Designing a minibinder for a SUKH-4 family immunity protein

Our target is a SUKH-4 family immunity protein from Micromonospora: MNADQFAAVAFLQRWDAESVTRWSSHQEAVIRHKRARAFLLQQGLPRRSLLFEAAEPTGRTQIRRGQVCVLLGSYDEGEQFFLDVERGQVLFGAEGFDDAFPVNATVEMFAQCLLVSERVYPYYSADAGPPAFLSVARRLEALLAAVDPATYELVGSFWKTFVHDVSVGDFAVEDVDWWSP

Our starting binder is: RRKRVKEYDLEEFEAFREFLNSLGVEVSEEKLLSLFQIFFRLFKLRNDPSDIDVESFRRFLKEKGRKFIDYWLRR

Computed backbone of the complex, before any changes:
């Protein structure tokens, strides 16, 4: 088994069942994409992670760039992840803007990318400098792109921008204050 | 929730501050940082993140900044 096969097997791990938010049958009815609906009902997304805090599922929809979406959760205040209820893709955007940036082709892939980003964290050792930032960013790129290569390469890819932020040292532990032990 | 502007973003942050000043908008430093981080991420998502420069960010401010600030001030 080569290193890429090891990385792929590690990706297929799931979030712990106690650490997820699942949707109820009433809440998921608006999700017309069957596979996404089943995933949210049966497996769910992490309640809270480095990059994602699940919103309370409501079943309310909104329109972004002509796509009917439901809120999945937040990256930060006012910065949110959405599910396209028809296509099953995950999108990113900010309140007050009509943009819909690609995150992942499926909600299952999104859960895997969140898990990858969590498991590599912390990204930097003490005294890490630019060569170490680039090294961990390239590792994250390889892992995240392997989950959803087509979406990762799109213009506006959330994960590509995240990898860039890691590559410049943005995720030092002292800079992420909600991550207290 | 980052506590400070990174050194490599300082020019863009000051451009954002100047833009808010030009609109007569006064907010706490904490709120200013929060708004900057959201707006700057939108800029990065619309552009190649490795190709960021303050002049293209100033153009983005002219194009989108007022609508962004008007929304967030009403909020």
């Amino acid at each position: 088994m080569n290193a890429d096969q090891f990385a792929a097997v590690a990706f297929l791990q799931r979030w712990d069942a106690e650490s997820v938010t699942r949707w109820s049958s009433h809440q998921e009815a608006v999700i017309r994409h069957k596979r996404a609906r089943a995933f949210l009902l049966q497996q769910g997304l992490p309640r809270r992670s480095l990059l994602f805090e699940a919103a309370e599922p409501t079943g309310r929809t909104q329109i972004r760039r002509g796509q009917v979406c439901v809120l999945l959760g937040s990256y930060d205040e006012g910065e949110q992840f959405f599910l396209d209820v028809e296509r099953g893709q995950v999108l990113f955007g900010a309140e007050g803007f009509d943009d819909a940036f690609p995150v992942n082709a499926t909600v299952e892939m999104f859960a895997q990318c969140l898990l990858v980003s969590e498991r590599v964290y912390p990204y930097y050792s003490a005294d890490a400098g630019p060569p170490a930032f680039l090294s961990v960013a390239r590792r994250l790129e390889a892992l995240l792109a392997a989950v959803d290569p087509a979406t990762y390469e799109l213009v506006g890819s959330f994960w590509k921008t995240f990898v860039h932020d890691v590559s410049v040292g943005d995720f030092a532990v002292e800079d992420v204050d909600w991550w207290s032990p | 929730r980052r506590k400070r502007v990174k050194e490599y973003d300082l020019e863009e942050f000051e451009a954002f501050r100047e833009f808010l000043n030009s609109l007569g908008v006064e907010v706490s430093e904490e709120k200013l940082l929060s708004l900057f981080q959201i707006f700057f991420r939108l800029f990065k998502l619309r552009n190649d993140p490795s190709d960021i420069d303050v002049e293209s960010f100033r153009r983005f401010l002219k194009e989108k900044g007022r609508k962004f600030i008007d929304y967030w001030l009403r909020r």

Every structure and binding outcome here comes from computation rather than experiment.

We begin with the starting binder as the template and try Arg1→Val with Tyr71→Gln. Arg1 makes a backbone hydrogen bond to the target's Asp76, while Tyr71, in helix 3, lies against its Glu95 and Gly96. This variant is predicted to be less able to bind. Val1 only grazes the target, and Gln71 shifts to its Phe97. Either lost contact could be responsible.

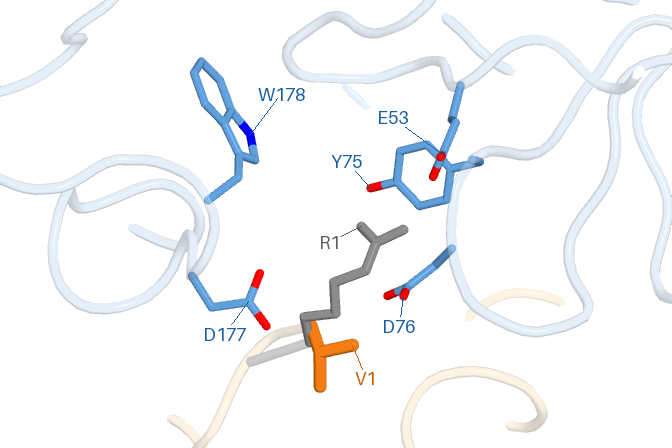
Arg1→Val near the target's Asp76 and Asp177, with the old side chain gray, the new one orange and target residues blue. Dashes in these pictures mark polar contacts in a single prediction; the text counts only contacts that most of the models share.

Next come Arg1→Gly and Arg75→Lys, at the binder's two ends. Arg75 forms salt bridges with the target's Glu77 and Glu95. With these edits, we expect the target to be held about equally tightly. Gly1 keeps the backbone bond to Asp76, which needs no side chain, and Lys75 keeps the Glu95 bridge. The template stays.

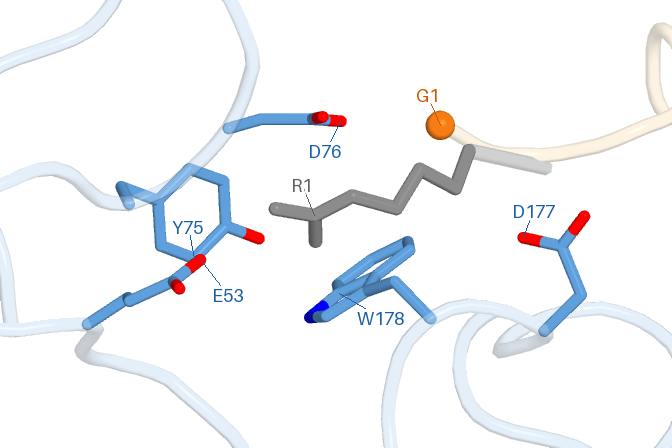
Arg1→Gly near the target's Asp76 and Asp177.

Now consider Arg46→Ser in helix 2. The arginine bridges to the target's Asp99 and touches Phe101, but also sits near its positively charged Arg65. The serine form is predicted to perform better, and becomes the template. Ser46 merely brushes the target's Phe97 and Phe101, so relief from charge repulsion may outweigh the lost salt bridge.

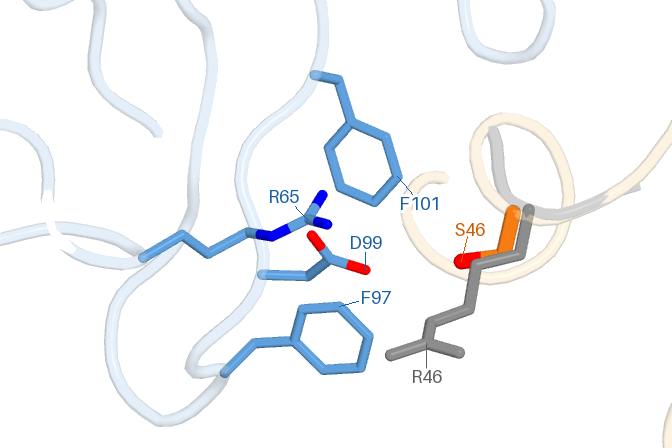
Arg46→Ser with the target's Arg65, Phe97, Asp99 and Phe101.

Tyr71→Arg replaces the ring resting on the target's Glu95 and Gly96. Relative to the template, it is expected to bind worse. Arg71 moves to the target's Phe97, and the binder's Trp72 loses a hydrogen bond to the Glu95 backbone. A flat ring probably covers this glycine-containing loop better than a flexible chain does.

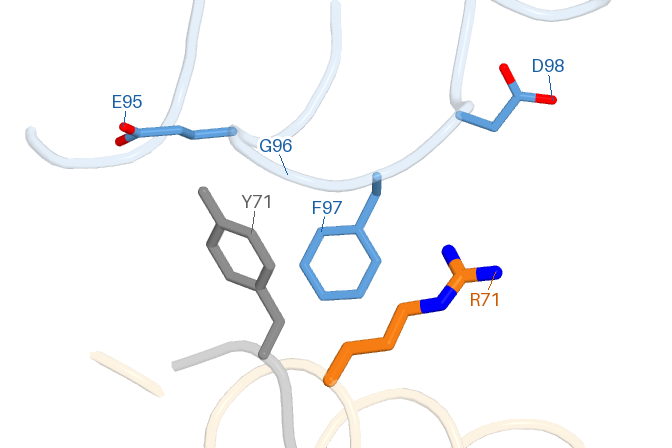
Tyr71→Arg beside the target's Glu95, Gly96 and Phe97.

Arg41→Ala shortens a helix 2 residue that lies against the target's Tyr75 and Phe92 and pairs with its Glu79. In the model, this leaves the binder less able to bind. Ala41 hardly reaches Glu79. Arginine likely serves twice here, supplying both a charge and a long surface for the aromatic rings.

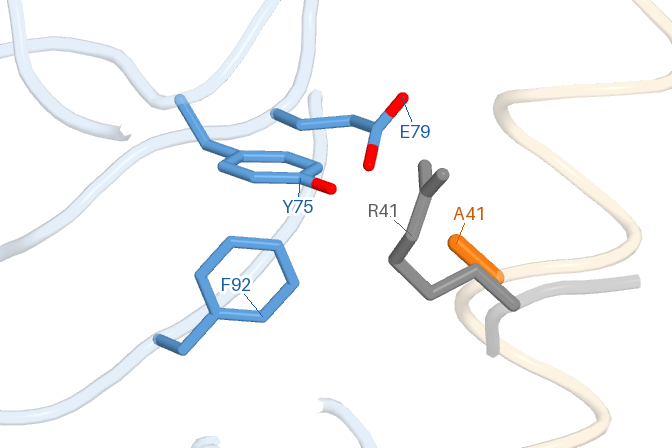
Arg41→Ala with the target's Tyr75, Glu79 and Phe92.

We then combine Pro49→Leu with Tyr71→Phe. Pro49, in a loop, touches the target's Thr161 and His164, and Tyr71 covers its Glu95 and Gly96. The predicted grip is about as tight as before, so the template stands. Leu49 meets the target's Lys160 and His164, while Phe71 keeps the tyrosine's packing, suggesting that the ring matters more than the hydroxyl.

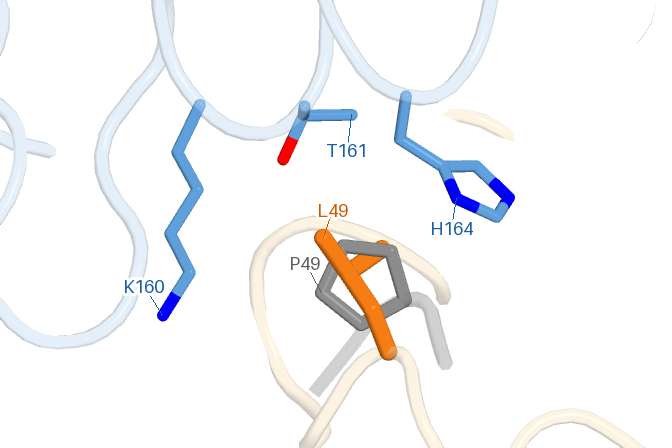
Pro49→Leu with the target's Lys160, Thr161 and His164.

Leu45→His changes a helix 2 residue nestled against the target's Phe92, Phe101 and Thr161. This form is predicted to perform far worse than the template. Yet His45 keeps those neighbors, adds Phe158 and hydrogen bonds to Thr161. Presumably a rigid ring with polar atoms suits this greasy pocket poorly, whatever contacts it adds.

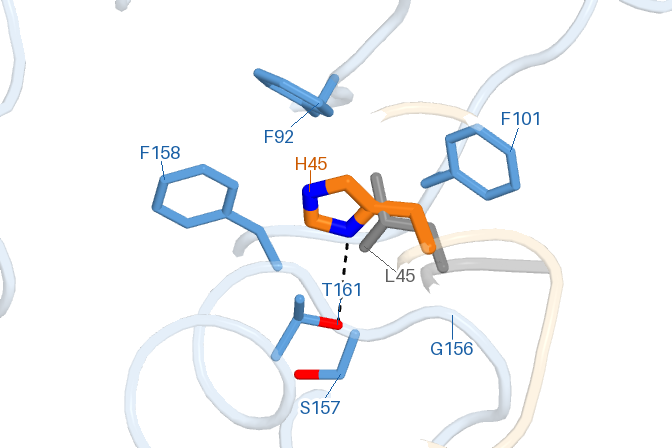
Leu45→His among the target's Phe92, Phe101, Phe158 and Thr161.

The next trial pairs Tyr8→His with Leu42→Met. In the current template, Tyr8 has no consistent partner, and Leu42 touches the target's Ala94 and Phe97. The pair is expected to bind better, and we carry both forward. His8 rests on the target's Val168 and hydrogen bonds to Asp170, while flexible Met42 extends its packing to Gly93 and Phe101. Either or both could explain the gain.

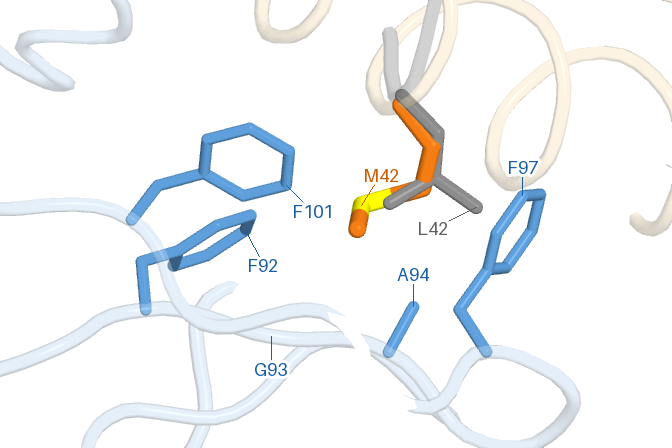
Leu42→Met with the target's Gly93, Ala94, Phe97 and Phe101.

We now try Arg1→Gly with Leu73→Lys. Here Arg1 forms a salt bridge with the target's Asp76, and Leu73 makes no lasting contact. The variant is predicted to be about as able to bind, and the template is unchanged. Gly1 substitutes a backbone hydrogen bond to Asp76, and Lys73 also finds no partner. The terminal arginine seems dispensable.

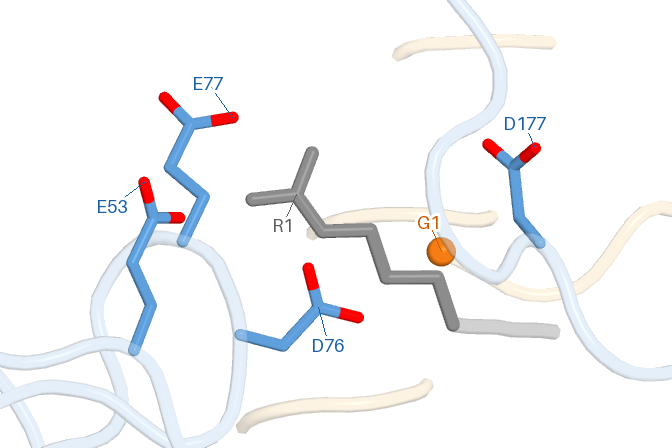
Arg1→Gly near the target's Asp76, Glu77 and Asp177.

Ser50→Asn alters a loop residue that just skims the target's His164. With it, the target is expected to be held far more weakly. No reliable bound arrangement emerges, so contacts cannot tell us why.

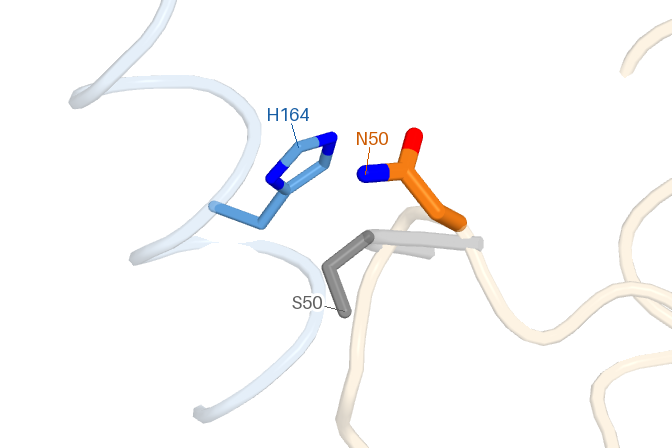
Ser50→Asn beside the target's His164.

Pro49→Leu returns on its own, replacing the proline against the target's Thr161 and His164. Its computed performance is on a par with the template, so proline stays. Leu49 keeps both contacts and adds the target's Lys160. Apparently either nonpolar residue will do.

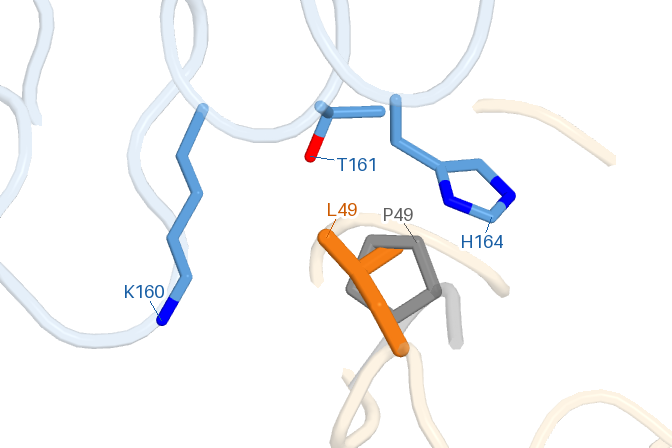
Pro49→Leu alongside the target's Lys160, Thr161 and His164.

Then we have Ile38→Trp with Tyr71→Asn. Ile38 leans on the target's Glu79, and Tyr71 covers its Glu95 and Gly96, now with a hydrogen bond to Glu95. This pair is predicted to bind far worse. Trp38 spreads over the target's Gly78, Glu79 and Glu95, Asn71 makes only a hydrogen bond to the Gly96 backbone, and the binder's Phe39 and Met42 lose Phe97. Added bulk, the missing ring at 71, or both may unsettle the fit.

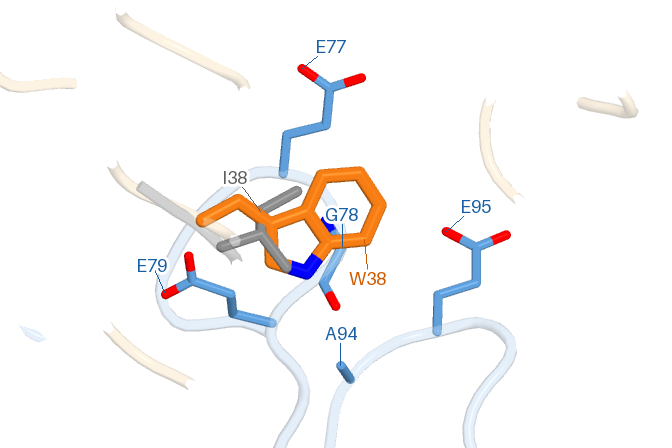
Ile38→Trp with the target's Gly78, Glu79 and Glu95.

Phe39→Trp and Lys64→Val change two residues that touch the target's Phe97, with Lys64 also bridging to its Asp99. The modelled variant is less able to bind. Trp39 still meets Phe97, but Val64 scarcely does and cannot form the salt bridge. The binder's Lys67 also loses the target's Asp98. These losses are a plausible cause, though the larger ring at 39 may contribute.

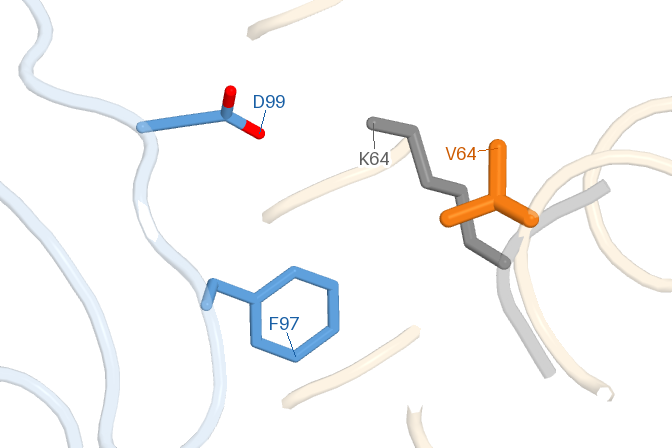
Lys64→Val with the target's Phe97 and Asp99.

Leu45→Tyr comes with Arg75→Gln. Leu45 sits against the target's Phe92, Phe101 and Thr161, and Arg75 pairs with its Glu95. We predict a far weaker hold. Tyr45 reaches farther, to the target's Ser157 and Phe158, while Gln75 loses the salt bridge. The edits cannot be separated, but the result echoes histidine's and fits a pocket that disfavors rings bearing polar groups.

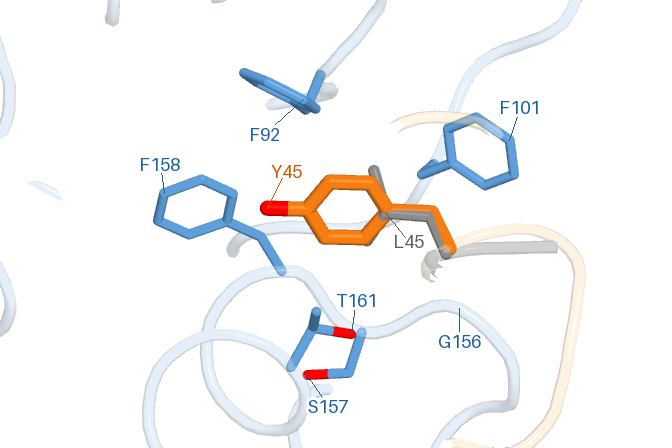
Leu45→Tyr among the target's Phe92, Phe101, Ser157, Phe158 and Thr161.

Gln37→Tyr changes a helix 2 residue in only faint contact with the target's Glu79. This form is predicted to perform on a par with the template, and is not kept. Tyr37 is similarly remote, which probably explains why little changes.

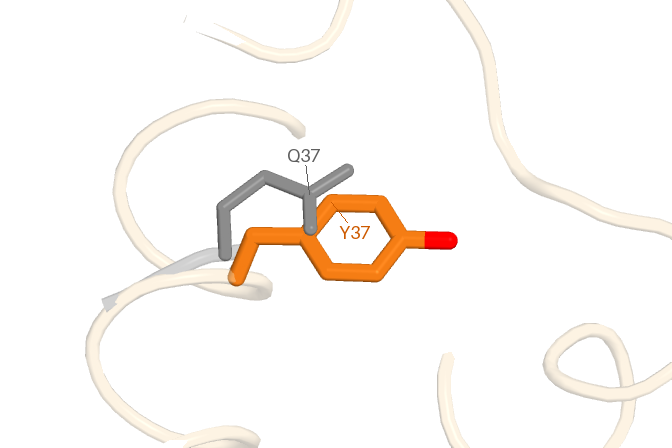
Gln37→Tyr, with no target residue close enough to be drawn.

Our best design therefore carries Tyr8→His, Leu42→Met and Arg46→Ser, and is predicted to bind far better than the start: RRKRVKEHDLEEFEAFREFLNSLGVEVSEEKLLSLFQIFFRMFKLSNDPSDIDVESFRRFLKEKGRKFIDYWLRR

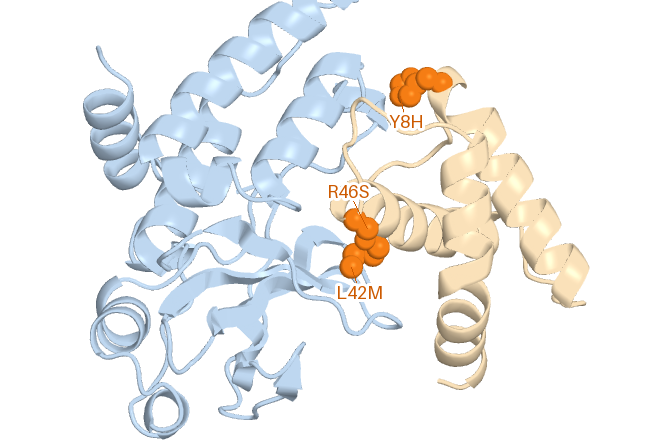
The final complex, with the target pale blue, the binder pale orange and side chains that differ from the start as orange spheres.

So what does this target want? The predictions favor a nonpolar core, with the binder's Leu45 and Met42 against the target's Phe92, Phe97 and Phe101, and an aromatic ring at binder position 71 over the target's Glu95 and Gly96. Around that core they favor positive side chains facing the target's acidic residues: most clearly Arg41 at Glu79, and less certainly Lys64 at Asp99 and arginine or lysine at 75 near Glu95. His8, adopted together with Met42, adds a hydrogen bond to the target's Asp170.

Binder position 46, near the target's Arg65, does better with a small, neutral serine, while positions 1, 37, 49 and 73 show some tolerance. The predictions argue against polar rings at 45, giving up the ring at 71, alanine at 41 and asparagine at 50. More contacts alone are no promise of tighter predicted binding.